Scientist: The target is a DUF3221 domain-containing protein from Bacillales: MEHQEGVIVDIKELSDGINQILVIPNILPEDISNKKLDELIKLAQEKGGAYYSFEIGKYVDFQVGTHVIVYWDGSQLDSNPPQRGLDKVDIISK

The starting nanobody, numbered sequentially like the target, is: QVQLQESGGGLVQAGGSLRLSCAASGSISSIDVMGWYRQAPGKEREFVAGIRRSGRAFYADSVKGRFTISRDNAKNTVYLQMNSLKPEDTAVYYCAVLPQEVNEDTGSIVGLRNYWGQGTQVTVSS

Predicted complex (target, then binder):
Amino acid sequence: MEHQEGVIVDIKELSDGINQILVIPNILPEDISNKKLDELIKLAQEKGGAYYSFEIGKYVDFQVGTHVIVYWDGSQLDSNPPQRGLDKVDIISK
Amino acid sequence: QVQLQESGGGLVQAGGSLRLSCAASGSISSIDVMGWYRQAPGKEREFVAGIRRSGRAFYADSVKGRFTISRDNAKNTVYLQMNSLKPEDTAVYYCAVLPQEVNEDTGSIVGLRNYWGQGTQVTVSS
């Protein structure tokens, strides 16, 4: 199982019943303040961030700015940032 | 403020069935997703099933085909029909409501929170 440590910078409902989070490594929660989504996507591209999707309700108790370790099976869609299925999340700090 | 009242837990033989209920009251107009989590002794709480106000249901892989979640929107009540129960289903089952925190100006989701019931024990004997 692959993993990445990072900060959640965006949360959306990708399609009916699927949530998606954007996670960027090697940043602080302060680095996302006052940034628009297009700026956050560019930052993710620069820092090696990725999208992680999961069924709505499966993972909860986090917010934009939460520091996490995300886990996936190594499979991805090769967009930039890449898109991955979320298998597990550990909350490090808010 | 949301109040959750769970019922329906108990002791059952392997292969048997139970039906859990959870009624929500209070500030419920913004609640879209209701669901169930469970926690076995010595393990982390895990997702079991969820259902939207629309009726769309989704399940953890470990319970697919055996458990069915349903919802009565008029009563603000969610049900979990648990069939073909196994000893590994033994756990405290928690009703949960899963509000999304949104930025009111943009509609963007800023957080995924949940509120828990007190839990109901399900014990499946061999």

Colleague: All structures and effects here are a model's predictions, plausible but unverified by measurement.

Scientist: What do I31F, A57L and N114P do in the first trial?

Colleague: Together they are expected to help greatly, and the variant becomes the incumbent. In CDR3, N114 touches the target's V60, while proline reaches D61 too and may stiffen the loop. Binder positions 31 and 57 have no steady contact before or after. No substitution can take the credit alone.

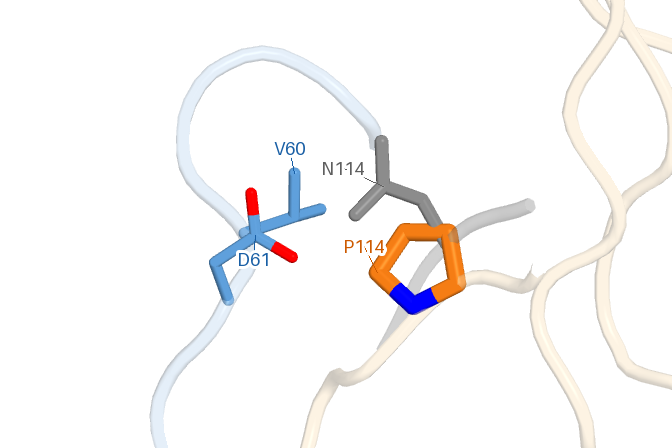
N114P beside target V60 and D61, with the old side chain gray, the new one orange and target residues blue. Only one of the repeated predictions is pictured each time, with dashes for its possible hydrogen bonds; a bond that most other predictions lack is treated as absent in the text.

Scientist: And V33M, in CDR1?

Colleague: It is expected to help, and joins the incumbent. Both side chains rest against the target's I56, but the longer, flexible methionine may fit that hydrophobic surface better. The binder's R113 also gains contact with target D61 and F62.

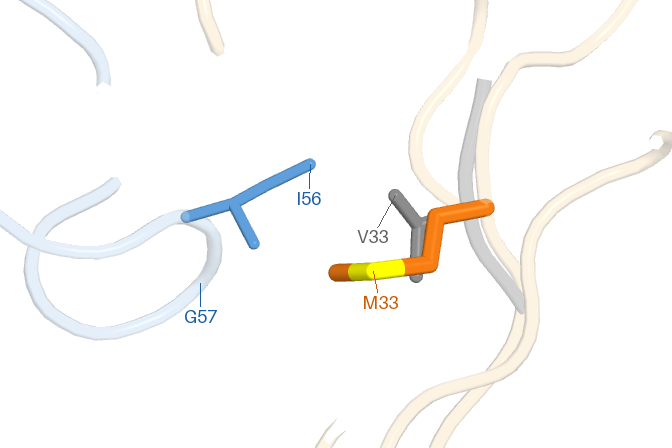
V33M with target I56 and G57.

Scientist: What about I109R, in CDR3?

Colleague: It is expected to make little difference, so the incumbent stays. Isoleucine touches the target's I11 and K12, arginine only I11. Its long aliphatic stem may stand in adequately for isoleucine.

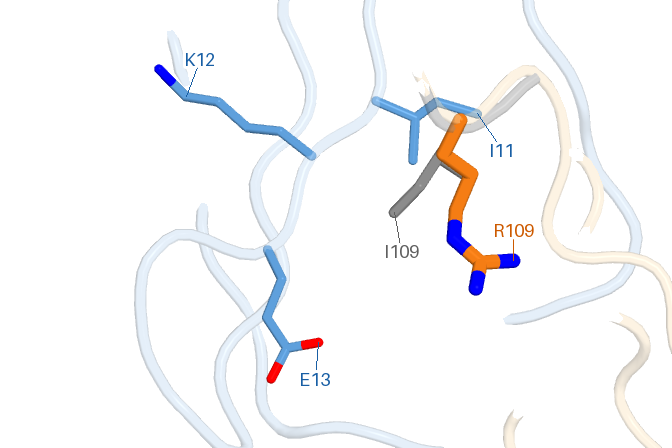
I109R with target I11, K12 and E13.

Scientist: How does G111Y fare, in the same loop?

Colleague: Expect it to hurt badly. Glycine grazes the target's I11, F62 and Q63, whereas tyrosine leans only on Q63. The backbone hydrogen bond from binder V110 to target V64 disappears, suggesting that the ring disturbs the loop's close approach.

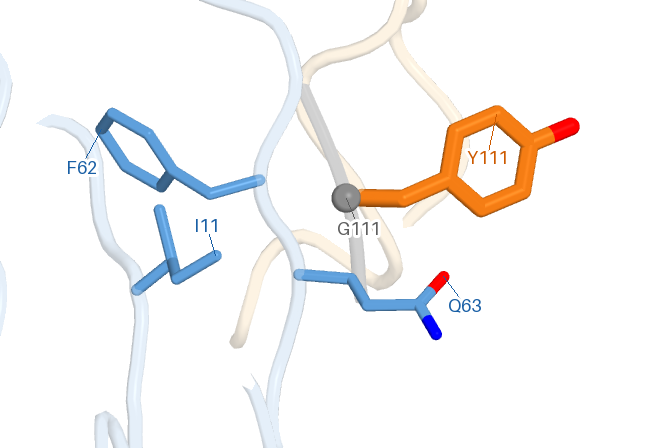
G111Y with target I11, F62 and Q63.

Scientist: Suppose CDR3 takes I109E, L112Q and R113L together.

Colleague: That is expected to hurt considerably. Glutamate gains a backbone hydrogen bond to the target's I11 but brings negative charge near E13. L112 nestles against target I11, F54 and F62; glutamine loses F54 and hydrogen-bonds to N19. Leucine at 113 cannot keep arginine's hydrogen bond to target Q63. Any of these could contribute.

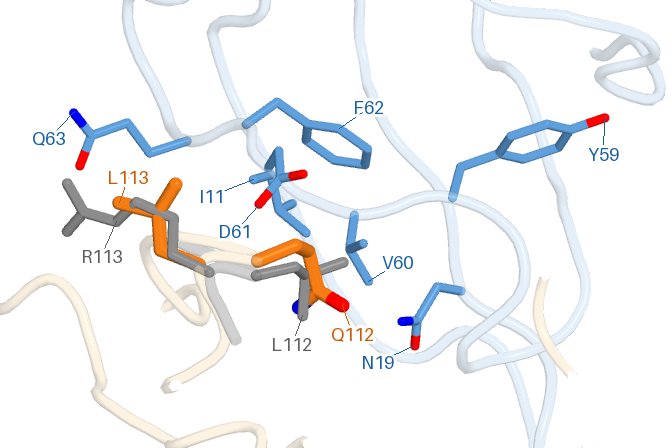
L112Q and R113L with target residues including I11, N19, F62 and Q63.

Scientist: What happens with R52W and F58N in CDR2, plus V110T?

Colleague: They are expected to hurt severely, and the model cannot place this variant reliably, so its contacts are unknown. In the incumbent, R52 forms salt bridges with the target's E13 and D16, F58 covers G17 and I56, and V110 bonds to V64 through its backbone. Losing the charge and the phenyl ring may both matter.

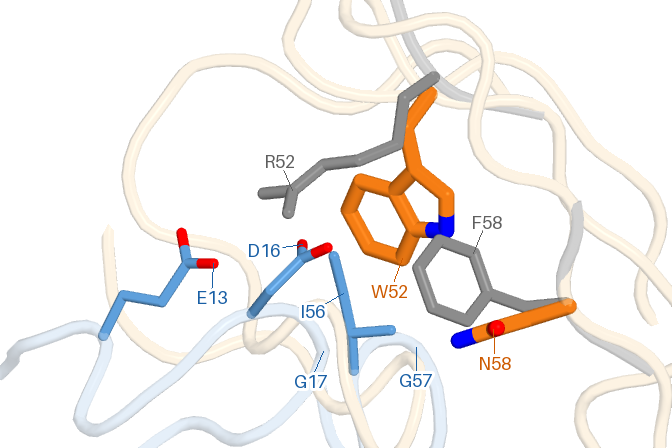
R52W and F58N, laid onto the incumbent's pose, with target E13, D16, G17 and I56.

Scientist: And L112W alone?

Colleague: This substitution is expected to hurt a great deal. Tryptophan keeps the target's I11 and F62 and reaches N19, but loses F54 and the backbone hydrogen bond to D61. The double ring may be too bulky to settle where leucine does.

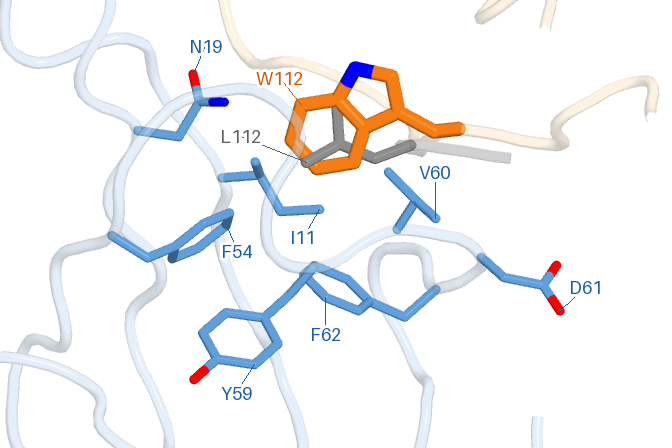
L112W with target residues including I11, N19, F54, D61 and F62.

Scientist: What about L112T?

Colleague: It too is expected to hurt badly. Threonine keeps the backbone pairing with target D61 and F62 and adds side-chain hydrogen bonds there, yet loses leucine's packing against I11, F54 and F62. Those bonds apparently cannot replace the hydrophobic filling.

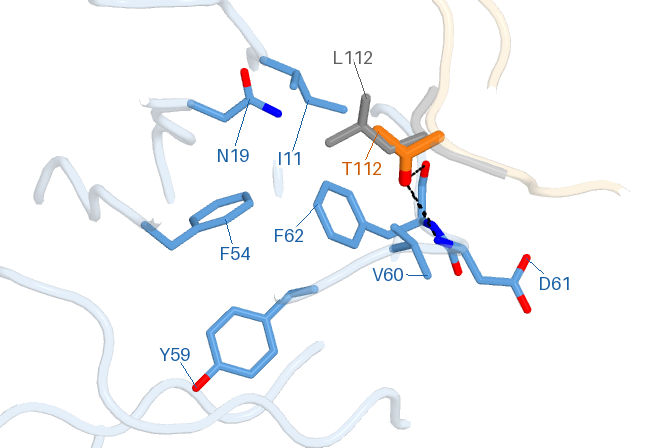
L112T with target residues including I11, F54, D61 and F62.

Scientist: How does F58L compare, in CDR2?

Colleague: It is expected to be roughly neutral and is not kept. Phenylalanine lies against the target's G17 and I56, while leucine only brushes I56. The binder's R56 gains contacts with target D16, which might compensate, but the ring seems dispensable.

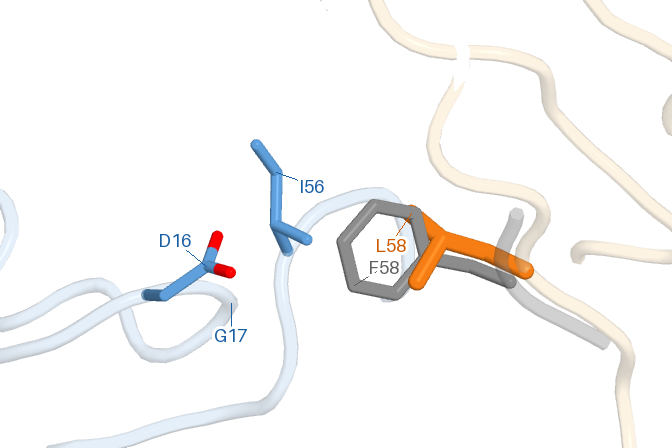
F58L with target D16, G17 and I56.

Scientist: What does L112H do?

Colleague: It is expected to hurt, though less than tryptophan or threonine. Histidine preserves the backbone pairing and the contacts with target I11 and F62, but misses F54. Its modest, polar ring may be a partial stand-in for leucine.

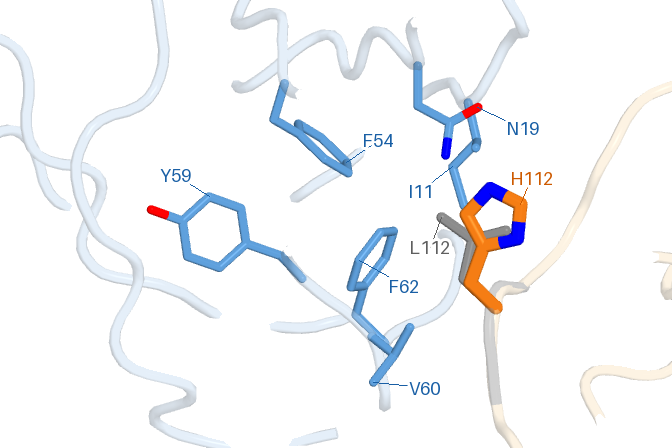
L112H with target residues including I11, F54 and F62.

Scientist: Take R52S, G111P and L112I together.

Colleague: The set is expected to hurt heavily, and the pose shifts. Serine hydrogen-bonds to the target's D16 in place of arginine's salt bridges. Proline touches target I11, while isoleucine has no steady contact, even through its backbone. Proline's rigidity or isoleucine's branching could disrupt the loop, but this trial cannot separate them from the lost charge.

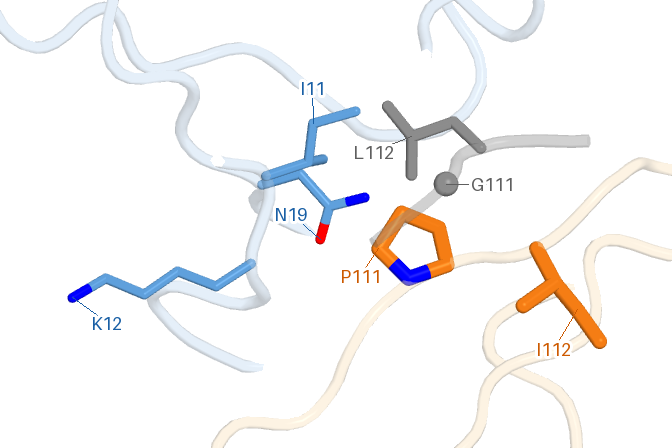
L112I and G111P, with the old binder laid onto the new pose, near target I11, K12 and N19.

Scientist: And R52M, L112N and P114A?

Colleague: These are expected to hurt substantially. Methionine touches the target's G17 and I56 but cannot form salt bridges. Asparagine hydrogen-bonds to the backbone of target Y59 while giving up I11 and F54. Alanine keeps V60 and trades proline's packing against D61 for a backbone hydrogen bond. The blame may be shared.

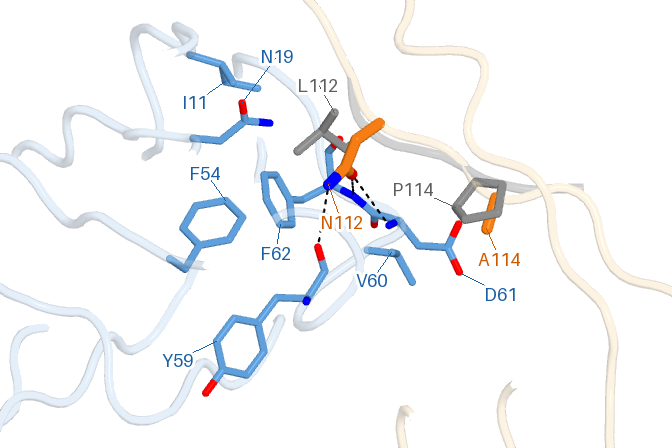
L112N and P114A with target residues including I11, F54, Y59, V60 and D61.

Scientist: What about P114H by itself?

Colleague: Expect it to hurt sharply. Histidine still touches target V60 and D61 and even adds hydrogen bonds to D61, so local contacts don't explain the result. Elsewhere, binder Y37 loses target V60, and R52 loses its salt bridge to D16. Proline may hold the loop in a shape that suits the wider interface.

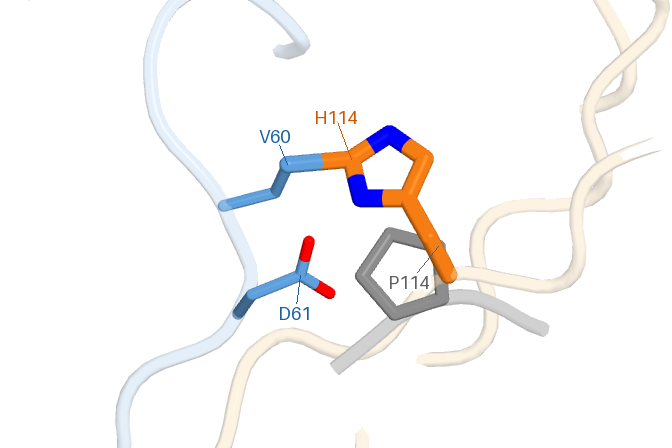
P114H with target V60 and D61.

Scientist: How do R52K, G111I and R113Y fare?

Colleague: Together they are expected to hurt badly. Lysine keeps the salt bridge to target E13 but not D16. Isoleucine, like tyrosine at 111, touches only target Q63. Y113 leaves target F62 and Q63 and hydrogen-bonds to K94, while the binder's W116 loses D61. No single cause is isolated.

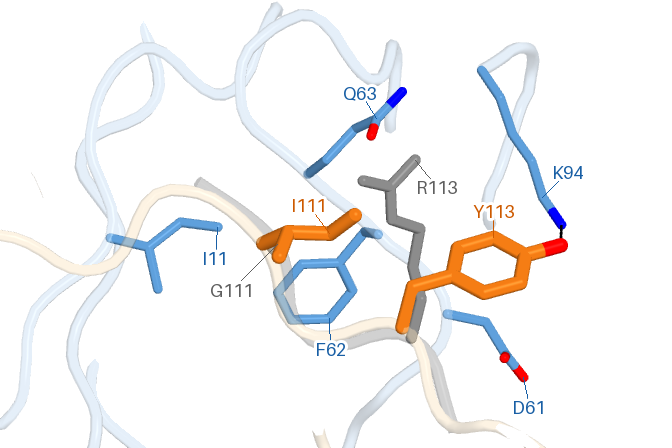
R113Y and G111I with target I11, D61, F62, Q63 and K94.

Scientist: Then L57A, S108T and G111Y?

Colleague: This combination is expected to hurt greatly. Binder position 57 still has no steady contact, and threonine at 108 only skims the target's D10 and I11. Tyrosine again leans on Q63, and binder V110 again loses its bond to target V64. G111Y alone is similarly damaging, so it could account for this.

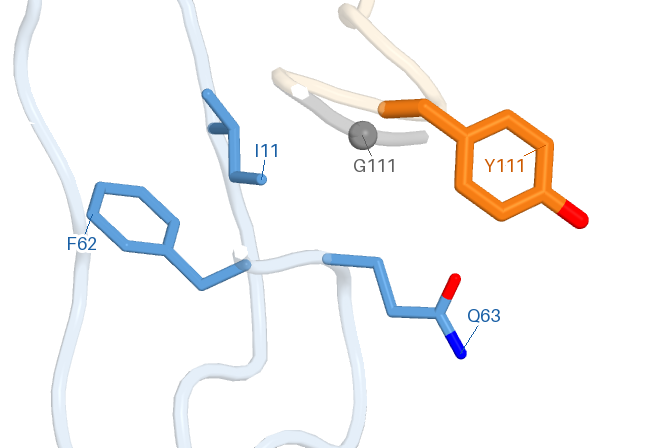
G111Y with target I11, F62 and Q63.

Scientist: What does L112Y do?

Colleague: It is expected to hurt a lot. Tyrosine keeps the backbone pairing, touches the target's I11 and F62, and hydrogen-bonds to N19. Like every replacement tried here, however, it loses F54, which suggests that leucine's particular shape matters.

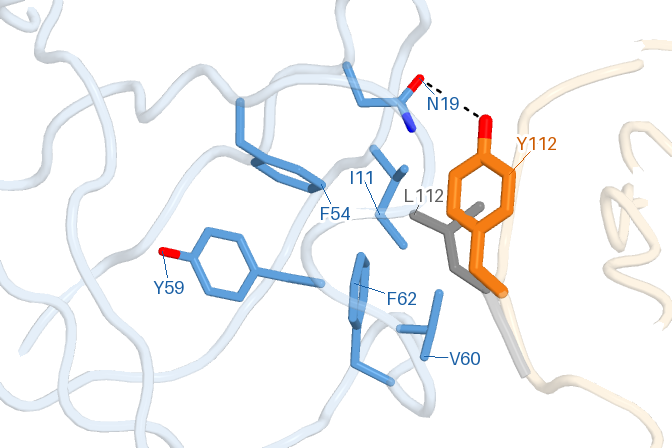
L112Y with target residues including I11, N19, F54 and F62.

Scientist: And R52S, R56Q and F58G, all in CDR2?

Colleague: They are expected to hurt severely, and no trustworthy pose emerges. The substitutions remove both arginines that pair with the target's acidic E13 and D16, along with the ring over I56. Lost charge pairing is a plausible cause, but remains an inference.

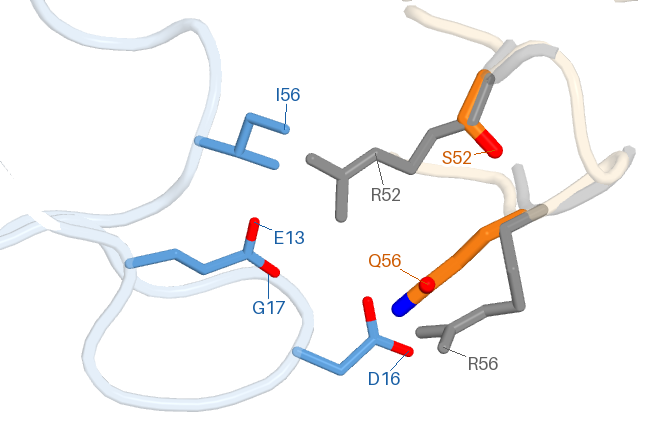
R52S and R56Q, laid onto the incumbent's pose, with target E13, D16, G17 and I56.

Scientist: Which design comes out best overall?

Colleague: The incumbent from the second trial, carrying I31F, V33M, A57L and N114P. It is predicted to be far better than the start, with a confidently modelled interface: QVQLQESGGGLVQAGGSLRLSCAASGSISSFDMMGWYRQAPGKEREFVAGIRRSGRLFYADSVKGRFTISRDNAKNTVYLQMNSLKPEDTAVYYCAVLPQEVNEDTGSIVGLRPYWGQGTQVTVSS

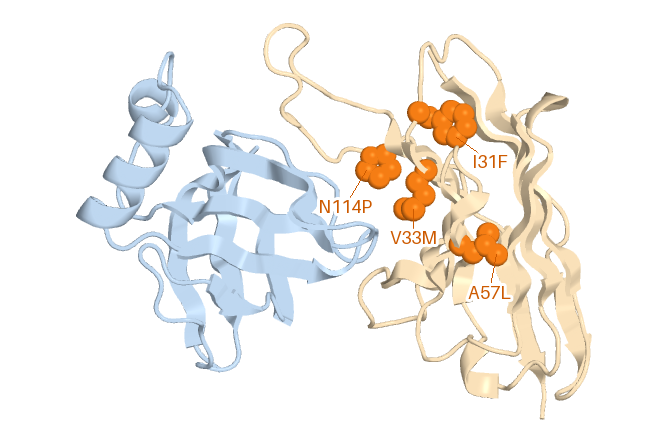
The final complex, with the target pale blue, the binder pale orange and side chains that differ from the start as orange spheres.

Scientist: So what does this target want from a binder?

Colleague: The predictions favor a CDR3 whose backbone pairs with target D61, F62 and V64. Leucine at binder position 112 fills the hydrophobic patch of I11, F54 and F62, with glycine at 111 allowing a close approach and proline at 114 against V60 and D61. They also favor methionine at 33 against target I56. Arginines at 52 and 56, facing target E13 and D16, and at 113, facing Q63, look worth keeping, though they change only in combinations. Binder positions 58 and 109 tolerate leucine and arginine respectively. Avoid bulk at 111, aromatic or polar replacements at 112, and trading hydrophobic fit or loop shape for extra hydrogen bonds.